Scientist: The binder covers a patch of helices and loops on an ArsR family transcriptional regulator, including a tail rich in aromatic and basic residues.

The target is: MENHLPGYIDFELKYDFICSNKNRAVIFYALACYKNGIQPEKLANLLGLSHRTVLYHLDILNYYGLAEVKEYRERGYKLIRALWGLNTKNKEIQKLLRKLKHAFNFKERV

The starting minibinder, our first template, is: EARELLARLAEQARERGDPRLLLLVYALAFMLDIAEEAESPEERRRRYESGMEHLRRYARHFAEEMGEEEARRLEERYLEALRSVYEQLQ

Modelled complex:
Amino acid sequence: MENHLPGYIDFELKYDFICSNKNRAVIFYALACYKNGIQPEKLANLLGLSHRTVLYHLDILNYYGLAEVKEYRERGYKLIRALWGLNTKNKEIQKLLRKLKHAFNFKERV
Amino acid sequence: EARELLARLAEQARERGDPRLLLLVYALAFMLDIAEEAESPEERRRRYESGMEHLRRYARHFAEEMGEEEARRLEERYLEALRSVYEQLQ
Repeated sequence: MENHLPGYIDFELKYDFICSNKNRAVIFYALACYKNGIQPEKLANLLGLSHRTVLYHLDILNYYGLAEVKEYRERGYKLIRALWGLNTKNKEIQKLLRKLKHAFNFKERV
Repeated sequence: EARELLARLAEQARERGDPRLLLLVYALAFMLDIAEEAESPEERRRRYESGMEHLRRYARHFAEEMGEEEARRLEERYLEALRSVYEQLQ
């Protein structure tokens, strides 16, 4: 513990944290696809997960600064109409997304 | 050395013979391709159309493993997801 390593240590820990749970991983990826956000219910239907599972992982991702609520209301019920997305102010998110895209070598169309 | 999330999930799905997880991973990859910054609306449309075409092929490819009805159900679900990502960006 003599050297405080730069932020890439936090990056690797966050990356490993996301990868350690399949449901959290797919939730993180789905958030990356919805730039303007997505409701937890729609995210659950997309992924075949329960609302409770999705909310649980969204709260965890939020705690670590990776996810955030983009909008609180669409019909006056904050919790029902919250749109969730990735925390775009977190520069580590852009690194995570670029690294994940590069490693997913999807060459079907070439 | 750093392991990438989608690639890792795909490898695990292949090793376990899990076509449902594989199809989900492919769908997410196509959705991310659509969502990625595009230089023109025409490029984003091409990504969307290409994603739909590939997703249909993969769903039909995996139908023998997961069953025709399940494959059709997942295909419909994931095509709707591709559409929703594309439309959000219009």

Where do they meet?

Colleague: The binder's second helix lies across target V26, A30, C33, F104 and F106. Its fourth helix meets target Y34 to G37 and L46, and its opening loop runs past target Y15. All structures and binding effects here come from computation rather than measurement.

Scientist: Is the L24Q/V85Q variant worse at binding than the template?

Colleague: Yes, it is predicted to be far worse. In the template, L24 rests on target V26, and V85 on target C33 and Y34. The variant has no reliable pose, but polar amides probably suit these hydrophobic contacts poorly.

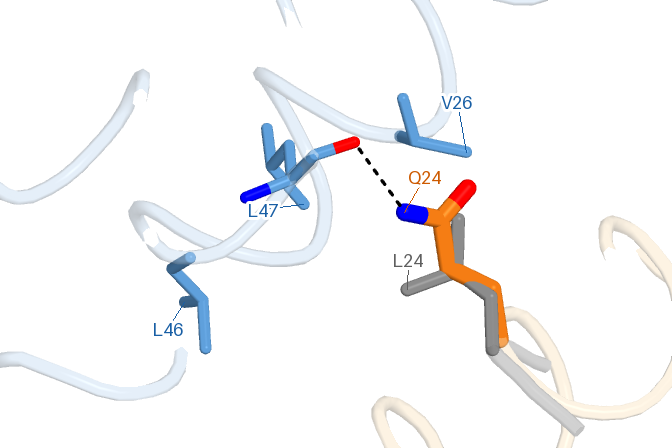
L24Q near target V26, L46 and L47, with the old side chain gray, the new one orange and target residues blue. The close-ups each come from a single predicted structure, whose polar contacts are dashed; the text goes by what most predictions agree on, which may be fewer bonds.

Scientist: Pick the word for binding with A29I/R77Y: stronger or weaker?

Colleague: Weaker, by prediction. Binder A29 sits against target F104, and binder R77 against target L46. Branched isoleucine may crowd the ring, or tyrosine may be a poor substitute for flexible arginine. Without a dependable structure, either is possible.

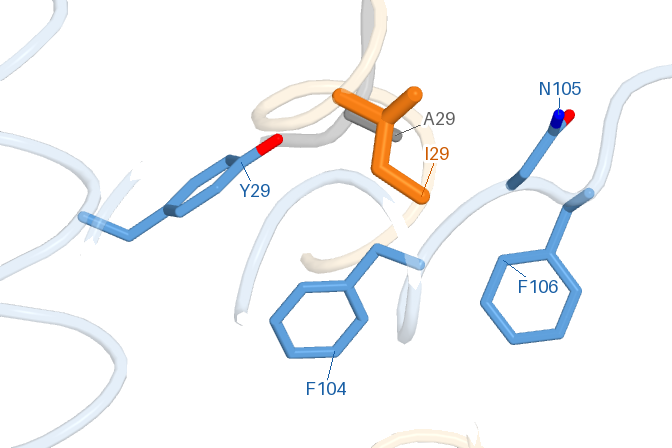
A29I beside target Y29, F104 and F106.

Scientist: Does L32W/E36W/Q88L do anything to binding at all?

Colleague: Yes, it is expected to weaken it. The template's L32 contacts target A32 and C33, its E36 pairs with target K101, and its Q88 hydrogen-bonds to the target backbone from K35 to G37. The new arrangement is uncertain, but the replacements cannot reproduce that salt bridge or glutamine's side-chain bonds.

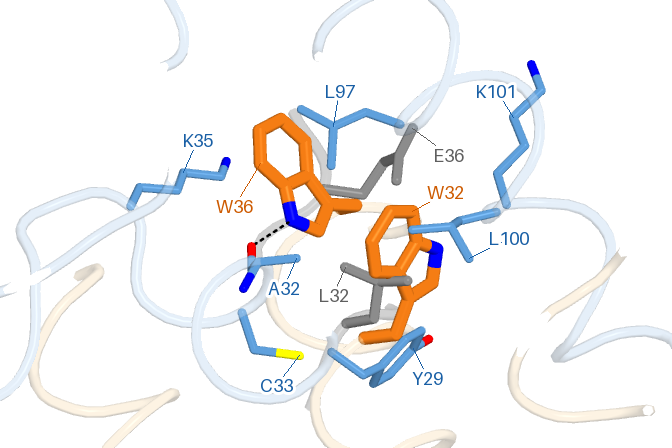
L32W/E36W around target A32, C33 and K101.

Scientist: Rate L21R/D33Y as a change to binding.

Colleague: Neutral, most likely, as computed, so the template stays. Binder Y33 gains packing against target F104, while R21 keeps leucine's contact with target K22 but brings like charges together. The binder also shifts, losing backbone hydrogen bonds to target Y15. Gains and losses may cancel.

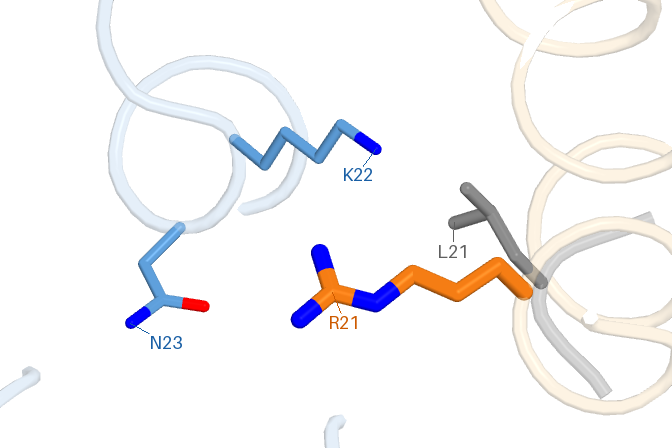
L21R next to target K22 and N23.

Scientist: How would you characterise the impact of F30V/A35I/V85H/Q88E on the bound state?

Colleague: The modelled complex is greatly destabilised, with no trustworthy placement. All four positions touch the target in the template: F30 at target F106, A35 and V85 at target C33, and Q88 along the following loop. Altering size and polarity across so many contacts probably spoils the fit.

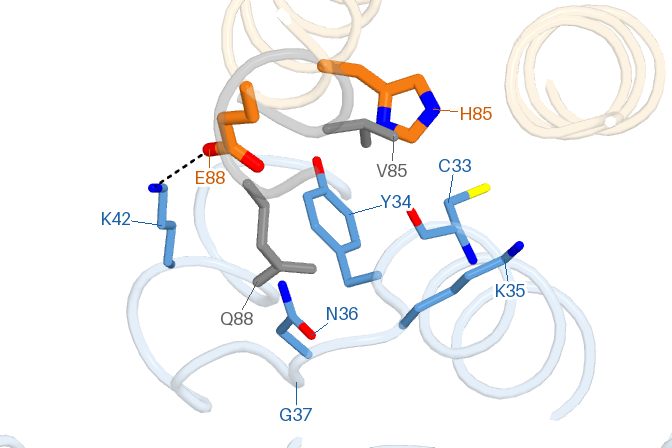
V85H/Q88E along target C33 to G37.

Scientist: Does the D33W/Y58K variant bind worse than the template?

Colleague: No, it is predicted to be equivalent, and is not kept. Binder D33 only grazes target K101, whereas tryptophan lies against target F106. Binder position 58 stays marginal, brushing target R109 instead of F106. The added packing brings no evident net gain.

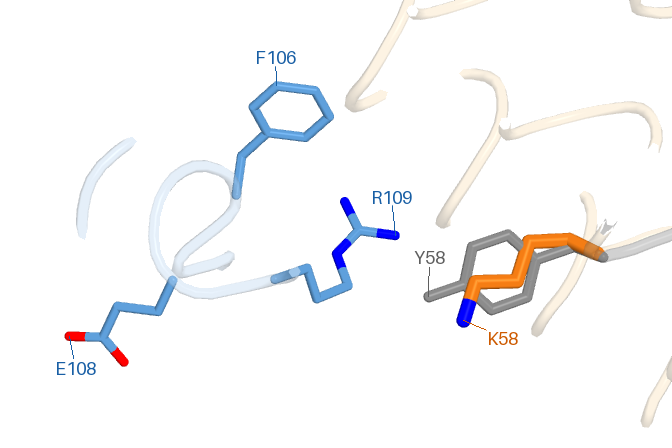
Y58K near target F106, E108 and R109.

Scientist: Stronger or weaker with L21R/H54L/R77K?

Colleague: Stronger in the prediction, and this becomes the template. Binder K77 retains arginine's packing on target L46 and adds hydrogen bonds to the backbone of target N45 and L46, whose carbonyls suit an ammonium group. Binder R21 still meets target K22, while L54 gives up histidine's contact with target R109. The lysine plausibly helps, but the pose also shifts, bringing binder Y78 onto target L46.

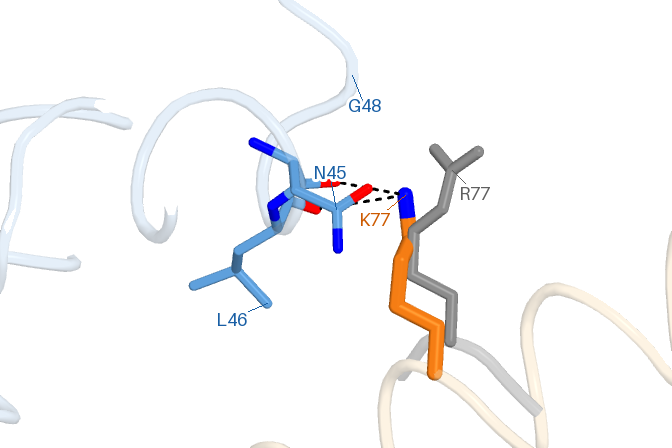
R77K beside target N45, L46 and G48.

Scientist: Does A2D/D33Y affect binding at all?

Colleague: Yes, it strengthens predicted binding, and both changes carry forward. Binder position 2, previously free, now brushes target K99, a reasonable neighbour for an acid, and binder L5 regains its backbone hydrogen bond to target Y15. Binder position 33 has no consistent partner before or after, so the contacts explain little.

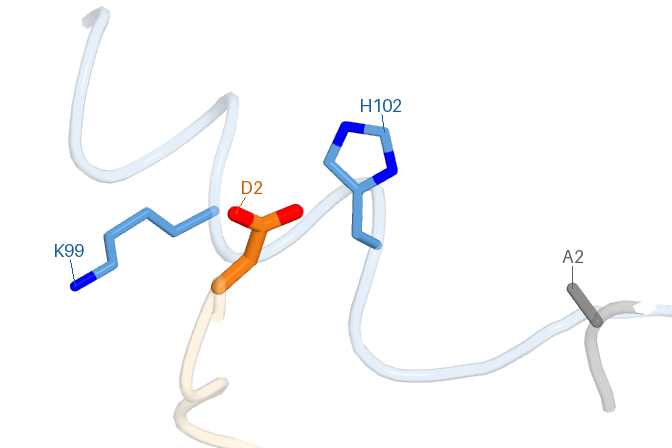
A2D near target K99 and H102, with the old binder laid onto the new pose.

Scientist: How do you rate E4G/S50E?

Colleague: Most likely beneficial, by computation, and both join the template. In the third helix, E50 forms a salt bridge with target K107 where serine had no steady partner. Glycine surrenders glutamate's packing on target H102 and A103, but may let the loop settle: binder D2 gains a backbone hydrogen bond to target H102, and binder A10 reaches target F104.

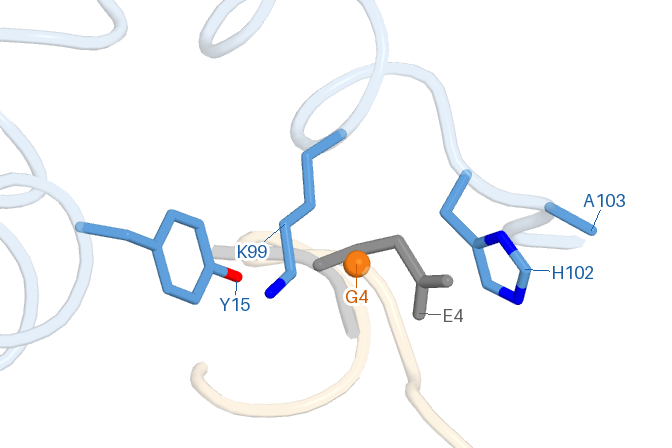
E4G among target Y15, K99, H102 and A103.

Scientist: What does R3M/A7P/F30S/K77E do to the bound state?

Colleague: It is predicted to destabilise it severely. Binder S30 loses most of phenylalanine's contact with target F106, and E77 loses lysine's hold on target N45 and L46, as a carboxylate cannot donate hydrogen bonds. Binder P7 still meets target F104 but may strain the first helix. Binder position 3 remains peripheral.

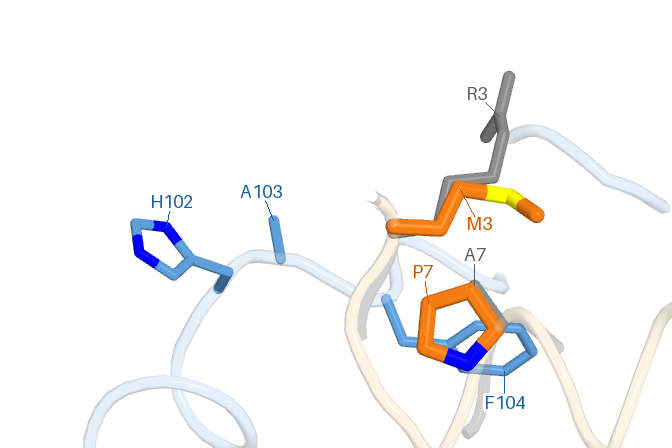
R3M/A7P near target H102, A103 and F104.

Scientist: Is R8K/L9F/Y78R/V85I worse at binding than the template?

Colleague: Yes, far worse as modelled. Binder K8 drops arginine's contact with target C19, and R78 trades aromatic packing on target L46 for a hydrogen bond to its backbone. Binder F9 and I85 touch more of the target than their predecessors, yet binder L24 leaves target L47. The extra bulk may disturb neighbouring contacts.

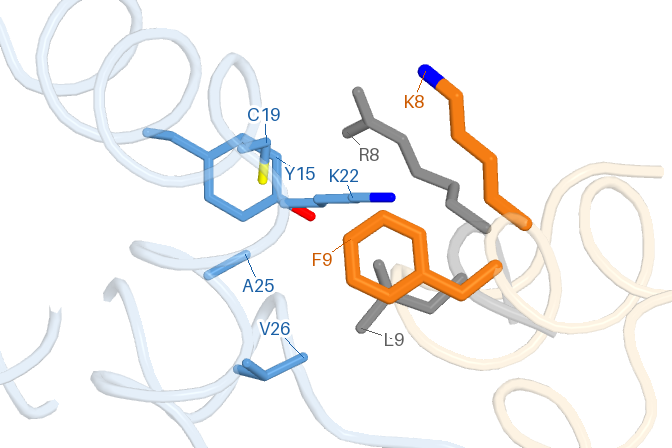
R8K/L9F facing target C19, K22, A25 and V26.

Scientist: Which word fits D2S/Y26N/V85I, stronger or weaker?

Colleague: Weaker, according to the prediction. Serine removes binder D2's salt bridge to target K99, and small, polar N26 cannot cover target F104 and F106 as tyrosine does. Binder I85 keeps valine's contact with target Y34, so the other two changes look likelier causes.

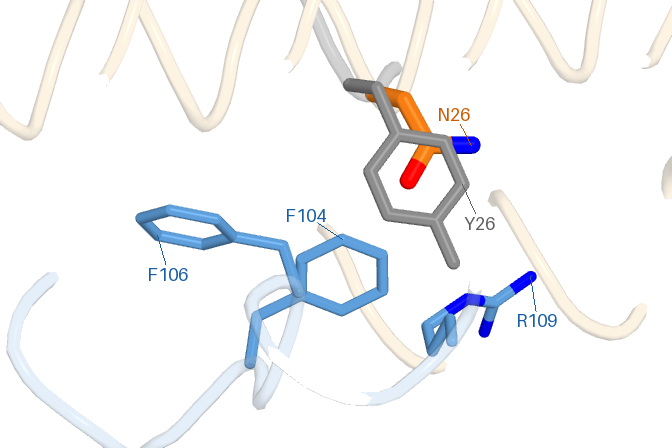
Y26N beside target F104, F106 and R109.

Scientist: Does L5G/Q12E/F30Y/R57E make any difference to binding?

Colleague: Yes, computed binding strengthens, and this is the new template. Binder Y30 preserves ring packing on target F106 and adds a hydrogen bond to its backbone. Binder E57 exchanges arginine's contact with target V110 for a salt bridge to target R109, while binder E12 stays outside the interface. Glycine sacrifices leucine's packing on target C19, A25 and L100, but its flexibility may be what lets the backbone of binder L6 bond to target Y29 and L100. No single change can take the credit.

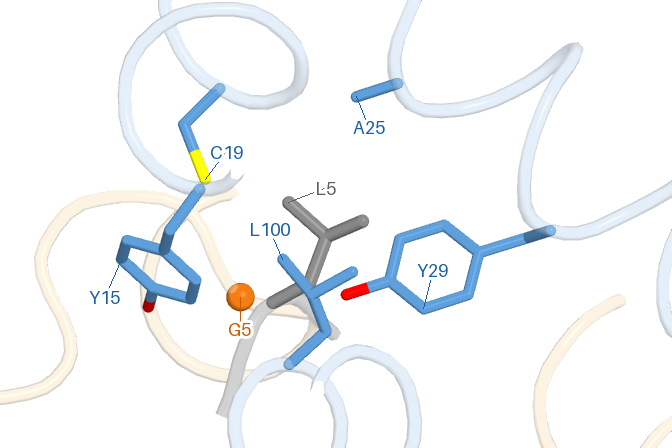
L5G among target Y15, C19, A25, Y29 and L100.

Scientist: Rate A10P/M31E/E36W/E53D for binding.

Colleague: Most likely very harmful, and the prediction finds no convincing pose. Proline may disrupt the helix where binder A10 meets target F104, and glutamate puts charge where binder M31 covers target C33 and Y34. E36W removes the acid paired with target K101, while E53D shortens one paired with target R109.

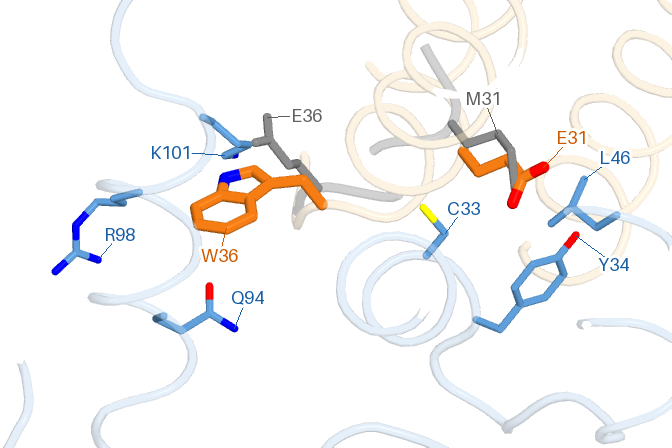
M31E/E36W near target C33, Y34 and K101, with the variant laid onto the template's pose.

Scientist: How does A7L/L28A affect the bound state?

Colleague: It is strongly destabilised in the model, and its geometry is uncertain. Binder A7 fits against target F104, and binder L28 spans target V26, Y29 and A30. The changes could overfill the first site and leave a hollow at the second.

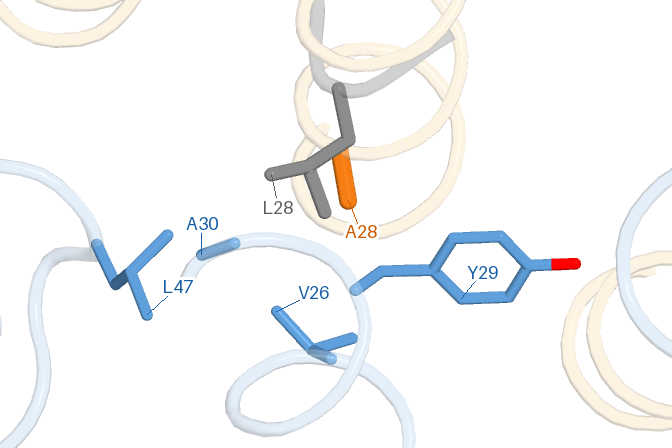
L28A opposite target V26, Y29 and A30.

Scientist: Is the G5S/A7D variant worse than the template?

Colleague: Yes, it is expected to bind worse. Binder S5 touches target L100 more firmly than glycine, and D7 adds target A103 to alanine's contact with target F104. Holding a charge against that nonpolar surface may be costly. Farther away, binder E53 loses its salt bridge to target R109.

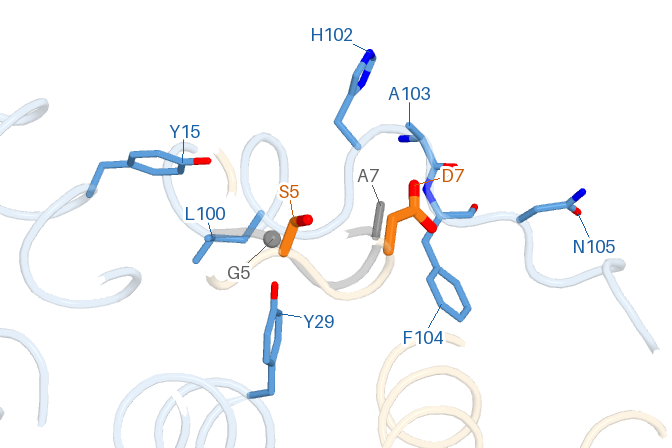
G5S/A7D around target L100, A103 and F104.

Scientist: Which design comes out best overall?

Colleague: The template carrying A2D/E4G/L5G/Q12E/L21R/F30Y/D33Y/S50E/H54L/R57E/R77K. It is predicted to bind far better than the start, with a confidently modelled interface.

Its sequence is: EDRGGLARLAEEARERGDPRRLLLVYALAYMLYIAEEAESPEERRRRYEEGMELLREYARHFAEEMGEEEARRLEEKYLEALRSVYEQLQ

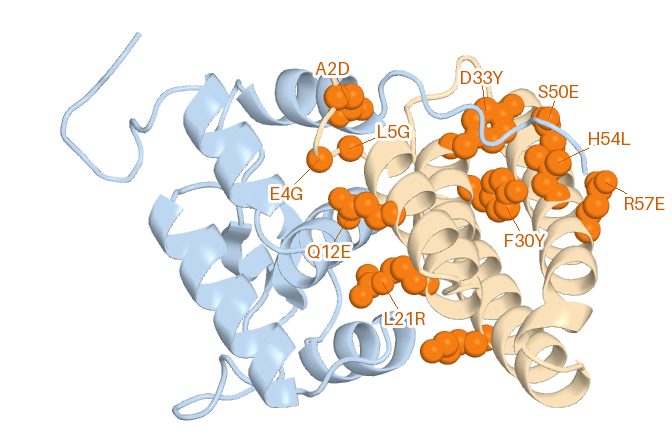
The whole final complex, with the target pale blue, the binder pale orange and side chains that differ from the start as orange spheres.

Scientist: So what does this target want from a binder?

Colleague: The predictions favor a hydrophobic centre, with binder L24, L28, M31, L32 and V85 covering the target's V26 to Y34 stretch and L47. Around target F104 and F106, they favor alanines at binder positions 7, 10 and 29 and aromatic rings at 26 and 30.

At the rim, they favor acids at binder positions 36, 50, 53 and 57, facing target K101, K107 and R109. Binder K77 and Q88 supply hydrogen bonds to the target backbone, and the opening loop accommodates glycines.

Variants fare poorly when they include polar groups in the centre, bulk at those alanines, smaller replacements for the large packing residues, prolines in the first helix or an acid at binder position 77. Because the changes always come in groups, each individual preference remains an inference.